User: Which surface of the BH2886 protein from Halalkalibacterium halodurans does this 72-residue minibinder cover?

Target: MNKEDALRSFVKEVKKGKQQLKDKRFEEGIQTLTPYIELFRQTDVAEPQVFVSYAIAQLRTGEFEGFLRTVEDIKGMELKTEAEVKAVEKLEGFLHDVLAQLASSDKQL

Starting binder: MSRRRSRRRRLEGLRVTLEVVPILIEVIRNAPPEKRKKLKKILKKIARAIADPGTSDDEIAKLMREFLKAAQ

Computed backbone of the complex, before any changes:
């Protein structure tokens, strides 16, 4: 496979994974995007909207350790657009709700 | 039946990782240091464009051409 074909496949697969998550096919979308999340990590190509969608899908499917790692990646990102800020705010709301639930469960034990 | 379909999708994703991801990493790693930063910036722009629903296919294609030109 040459570099042009690799780049075309990258674009196609990331679009596919994004659409799967939009369709609430969370397990499929995670499997599609996982290789490219690792690519983004290894090349320091940190794109907040893709990572946020991936994190929410991990939370929805119970991939809790992966979710926390993805949140750590997002915390290190620079946000440049309003769409990026809104995506992170949505994730922060989900994280807050999860932490509140865990705190309540611990207190009632 | 559903389990076999999920396994095939998993194997296809692994094949893409084994082919696509190493090629793109190699393109960046083997680039001269001055071009390496530029290639990373263009790849980041492509990823952002894919994530942004307002980005046209023409804009993504333009960024892909910029990446390939910089990778020469």
């Amino acid at each position: 496979m040459n570099k042009e074909d690799a780049l075309r496949s990258f674009v196609k697969e990331v679009k596919k994974g994004k659409q799967q998550l939009k369709d609430k096919r969370f397990e499929e979308g995670i499997q599609t995007l996982t290789p490219y999340i690792e690519l983004f990590r290894q090349t320091d190509v940190a794109e907040p909207q893709v990572f946020v969608s991936y994190a929410i899908a991990q939370l929805r499917t119970g991939e809790f350790e992966g979710f926390l790692r993805t949140v750590e990646d997002i915390k290190g990102m620079e946000l440049k657009t309003e769409a990026e800020v809104k995506a992170v705010e949505k994730l922060e709301g989900f994280l807050h709700d999860v932490l509140a639930q865990l705190a309540s469960s611990d207190k009632q034990l | 039946m559903s389990r076999r379909r999920s396994r095939r999708r998993r194997l296809e994703g692994l094949r893409v990782t084994l082919e696509v991801v190493p090629i793109l990493i190699e393109v960046i790693r083997n680039a001269p240091p001055e071009k390496r930063k530029k290639l990373k910036k263009i790849l980041k722009k492509i990823a952002r464009a894919i994530a942004d629903p307002g980005t046209s296919d023409d804009e993504i294609a333009k960024l892909m051409r910029e990446f390939l030109k910089a990778a020469q």

Expert: Its three helices cover a mostly helical face, where the target's nonpolar Leu7, Phe10, Val11, Leu39 and Phe40 are bordered by charged Lys15, Glu47 and Glu84. All structures and binding effects here are computed, not measured.

User: Each round alters the incumbent, the best binder so far. How does Leu43Glu look for binding?

Expert: Poor: predicted binding deteriorates sharply. The binder's Leu43, on helix 2, rests against the target's Phe10 and Val45. The variant has no reliable pose, plausibly because burying a carboxylate there is costly.

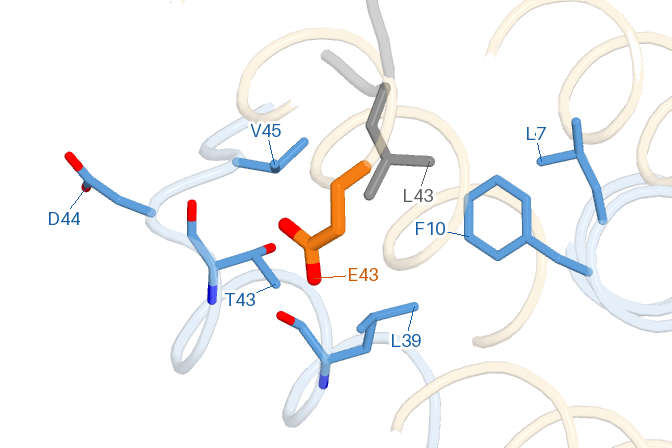
Leu43Glu overlaid on the incumbent's pose near target Phe10 and Val45, with the old side chain gray, the new orange and target residues blue. Here and below, any dashes link polar atoms that lie close in one sampled model; some don't hold up in repeat predictions, and the text doesn't count them.

User: Does Ile60Asn tend to improve or spoil binding?

Expert: It is predicted to spoil it badly. Ile60, on binder helix 3, covers the target's Val11. Polar asparagine probably suits that greasy contact poorly, and no dependable pose emerges.

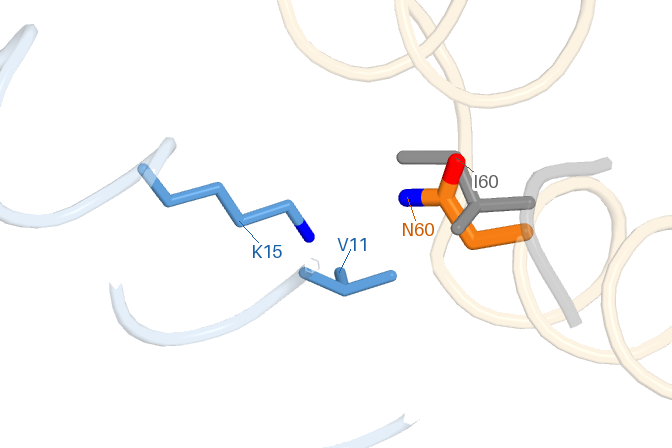
Ile60Asn beside target Val11 and Lys15.

User: Would you expect Val27Tyr to destabilise the complex?

Expert: Yes, it is likely destabilised. Both side chains touch the target's Lys3 from helix 1, but the binder's Ala71 loses its backbone hydrogen bond to that lysine. The bulky ring may nudge them apart.

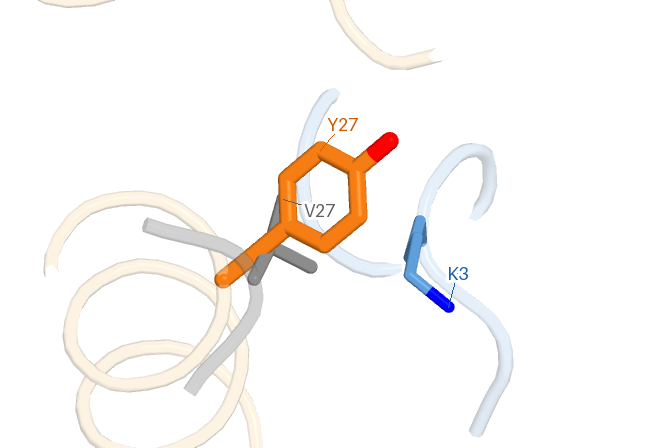
Val27Tyr beside target Lys3.

User: After Val20Met with Leu24Met, does binding go down?

Expert: Yes, predicted binding drops. Both helix 1 positions lose the target's Phe10, and Met20 picks up target Ser9 instead. The branched originals may fit the ring better, though neither substitution is tested alone.

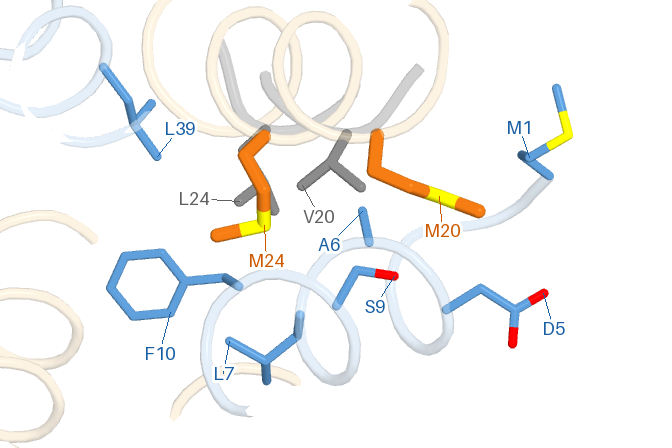
Val20Met and Leu24Met near target Ala6, Ser9 and Phe10.

User: How do Val21Trp and Met64Trp look together?

Expert: Very poor for predicted binding. The binder's Val21 nestles against target Pro35, Tyr36 and Leu39, and its Met64 against target Leu7, Arg8 and Val11. The variant cannot be placed confidently; either large ring might overcrowd its site.

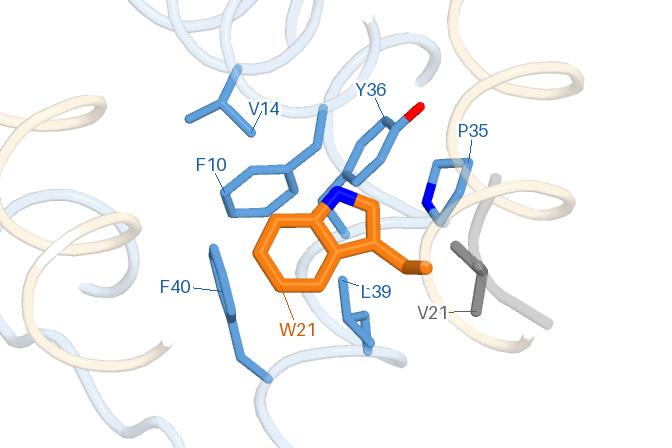
Val21Trp overlaid on the incumbent's pose near target Pro35, Tyr36 and Leu39.

User: Does Ile28Val with Arg48Phe help or hurt?

Expert: The pair is predicted to hurt. Binder position 28 keeps touching target Thr43, while position 48 trades a salt bridge with target Glu84 for contact with target Ala83. Losing that charge pairing may outweigh a new hydrogen bond from binder Thr17 to target Tyr36.

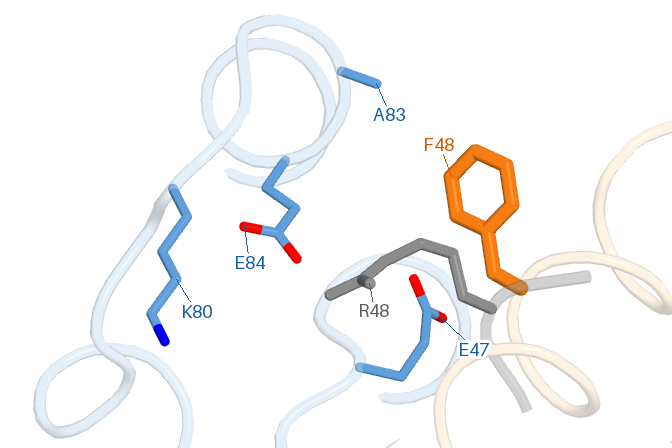
Arg48Phe near target Glu47, Ala83 and Glu84.

User: Would Lys44Val with Ala51Leu destabilise the complex?

Expert: Yes, that is the prediction. On helix 2, position 44 shifts from target Val45 to Glu47, and Leu51 adds target Lys18 and Val50 to alanine's Gln49 contact. Elsewhere contacts come and go, with binder Leu24 losing target Leu7, so the cause is unclear.

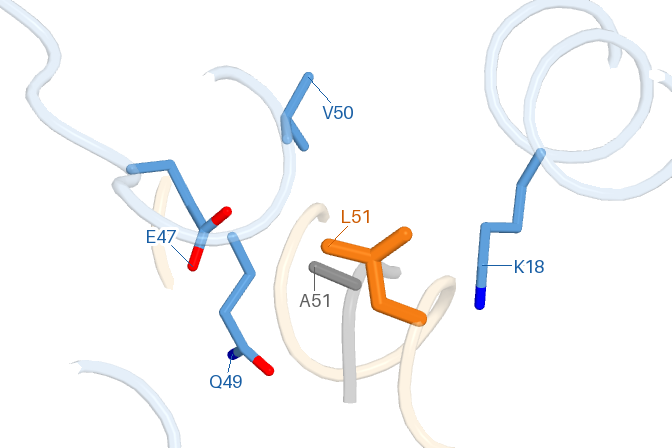
Ala51Leu near target Lys18, Gln49 and Val50.

User: Does binding fall after Arg9Val?

Expert: No, it is predicted to stay about level. Neither side chain at this helix 1 position makes lasting contact with the target.

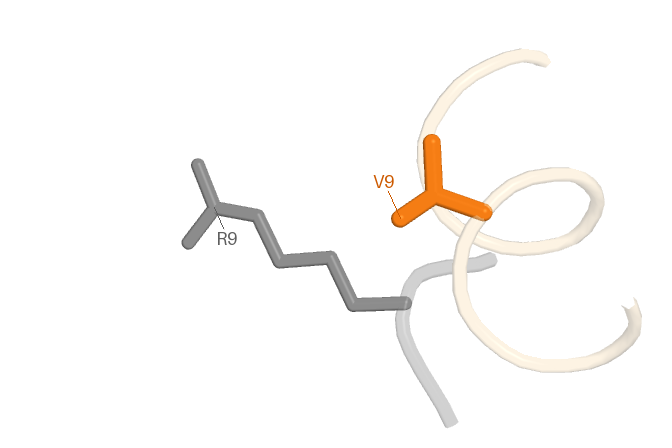
Arg9Val, with the old binder overlaid on the new pose and no target residue close enough to draw.

User: How does Ser6Asn look?

Expert: Unremarkable, with predicted binding essentially unchanged. Neither residue engages the target from this spot early in helix 1. Binder Thr17 gains contact with target Tyr36, to no evident benefit.

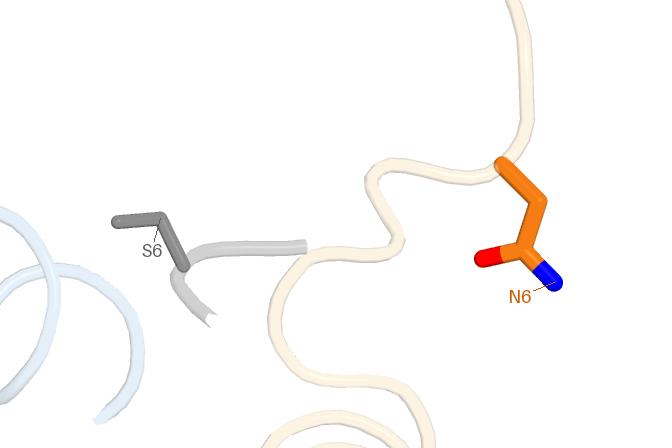
Ser6Asn, with the old binder overlaid on the new pose and no target residue within drawing range.

User: Does Leu43Lys improve or spoil binding?

Expert: It spoils predicted binding severely, leaving no trustworthy pose. Both charges now fare badly here, suggesting that the target's Phe10 and Val45 need a nonpolar partner. The starting binder remains the incumbent.

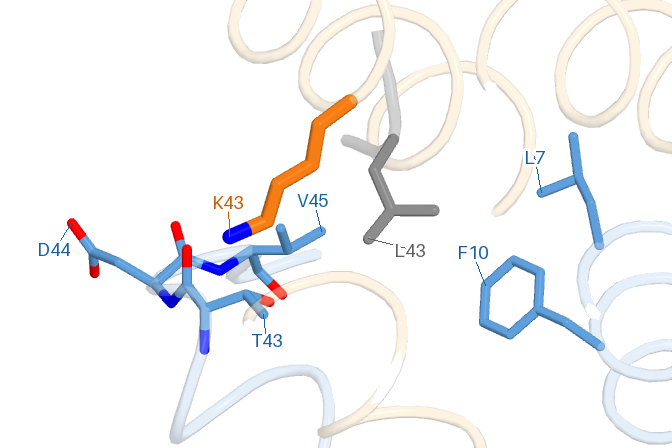
Leu43Lys overlaid on the incumbent's pose near target Phe10 and Val45.

User: Would you expect Leu18Ala to destabilise the complex?

Expert: No, it is likely stabilised, and this variant becomes the incumbent. Neither residue steadily touches the target, so the contacts do not explain the gain. Alanine's strong helix preference might help helix 1.

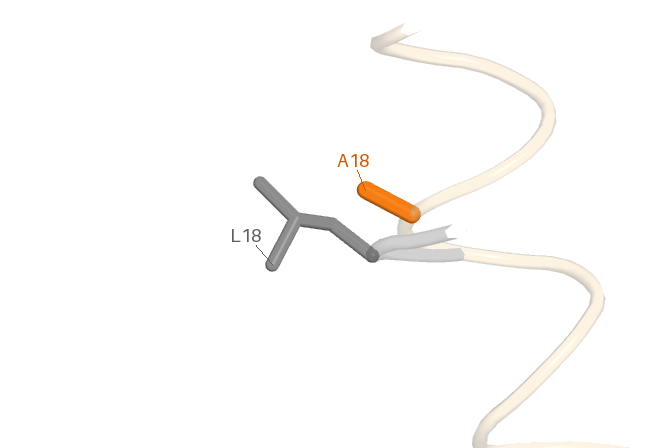
Leu18Ala, with no target residue near enough to draw.

User: With Ala18 carried forward, does binding go down after Ile23His and Arg48Glu?

Expert: Yes, steeply in the prediction. Binder His23 keeps isoleucine's contacts with target Met1 and Ala6, adding a hydrogen bond to Met1's backbone. But binder Glu48 loses the salt bridge and puts negative charge beside target Glu47 and Glu84. Repulsion is the likelier culprit, though unproven, despite a new salt bridge between binder Lys40 and target Asp44.

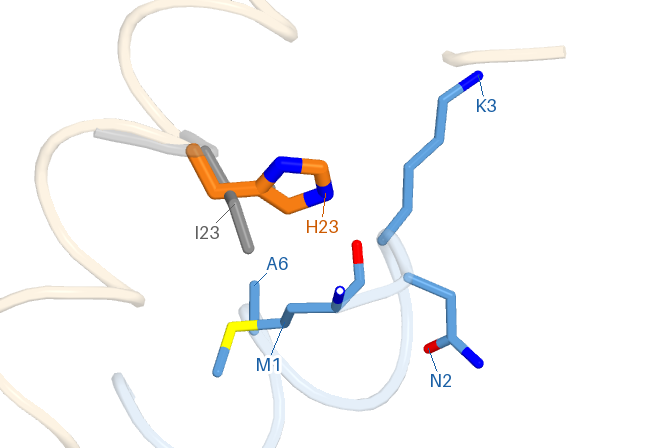
Ile23His near target Met1 and Ala6.

User: How does Ile23Asn with Ala61Val look?

Expert: Poor: modelled binding deteriorates greatly, with no credible pose. Asparagine removes the nonpolar cover over target Met1 and Ala6. Binder Ala61 has no steady target contact, but valine could disturb helix 3, so either may be responsible.

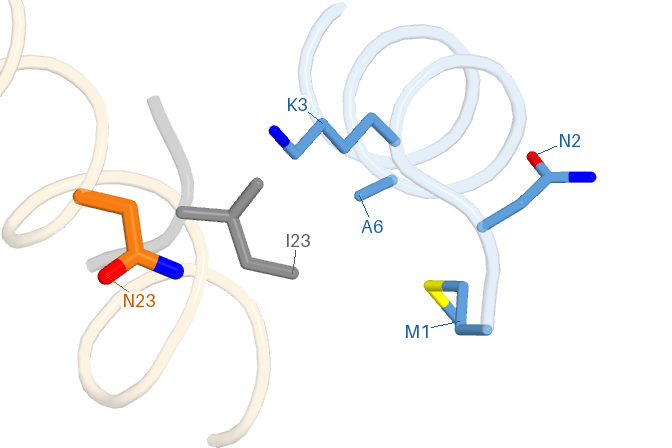
Ile23Asn near target Met1 and Ala6.

User: Do Val20Ile and Leu68Phe tend to help or harm binding?

Expert: Together they are predicted to harm it greatly. Binder Val20 fits against target Met1, Ala6 and Phe10, and binder Leu68 against target Lys3, Glu4 and Leu7. No convincing pose remains, perhaps because one or both sites lack room for extra bulk.

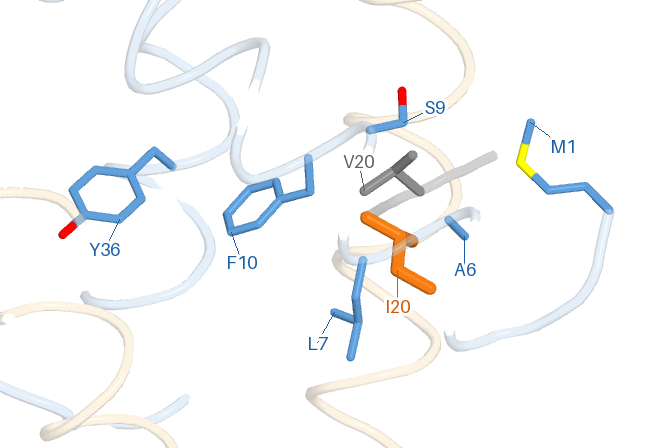
Val20Ile near target Met1, Ala6 and Phe10.

User: Would Leu43Met with Ala51Tyr destabilise the complex?

Expert: No, it is likely much more stable, and both substitutions enter the incumbent. Binder Met43, flexible and still nonpolar, keeps target Phe10 and Val45 and adds Phe40. Where alanine touches only target Gln49, Tyr51 also reaches Lys18, Val50 and Ser53, hydrogen-bonding to the serine. The earlier Leu51 lacks that bond, so it may matter. Binder Arg29 also bonds to target Gln42's backbone, while binder Lys40 and Lys44 lose some contacts. Neither substitution can take sole credit.

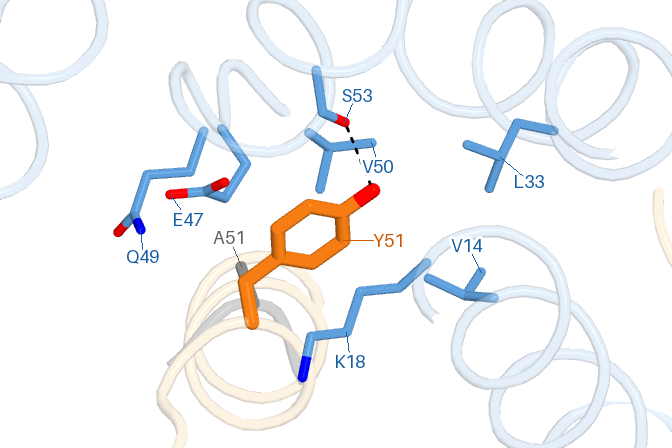
Ala51Tyr near target Lys18, Gln49, Val50 and Ser53.

User: From there, does binding go down after Met43Leu with Ile60Thr?

Expert: Yes, predicted binding declines, so the incumbent stands. Binder Leu43 retains target Phe10 and Phe40 but loses Val45, and the smaller, more polar Thr60 only grazes target Val11. That echoes Ile60Asn, although either change could contribute.

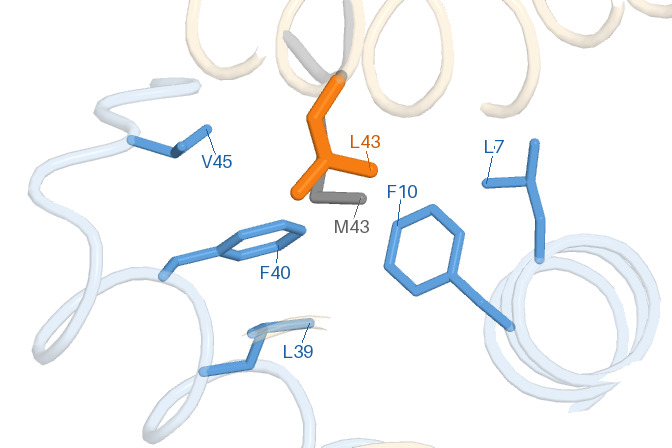
Met43Leu near target Phe10, Phe40 and Val45.

User: Which design comes out best?

Expert: The one carrying Leu18Ala, Leu43Met and Ala51Tyr, with a confidently modelled interface and far better predicted binding than the start.

Final binder: MSRRRSRRRRLEGLRVTAEVVPILIEVIRNAPPEKRKKLKKIMKKIARAIYDPGTSDDEIAKLMREFLKAAQ

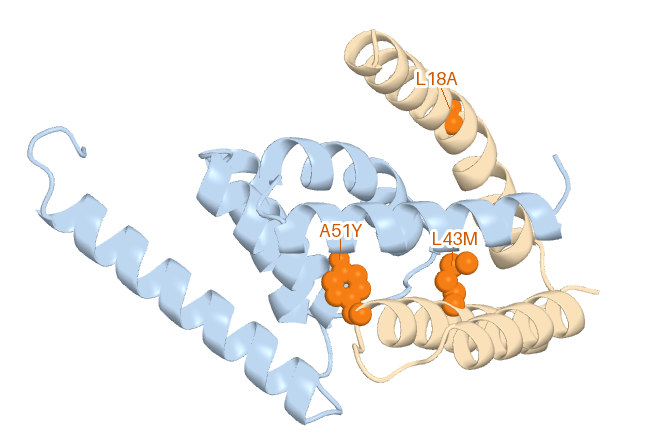
The final complex, target pale blue and binder pale orange, with side chains that differ from the start as orange spheres.

User: What does this target want from a binder?

Expert: The predictions favor closely fitting nonpolar side chains: binder Met43 against target Phe10, Phe40 and Val45, and binder Ile60 over target Val11. Paired substitutions more tentatively support keeping the binder's Val20, Val21, Ile23, Leu24, Met64 and Leu68.

At the rim, they favor binder Tyr51 reaching target Ser53, in combination with Met43, and positive Arg48 facing target Glu84. Away from the interface, binder Ala18 is preferred to leucine.

They disfavor charge at binder position 43, polar residues at 60 and tyrosine at 27, and probably also negative charge at 48 and extra bulk in the tightly packed core.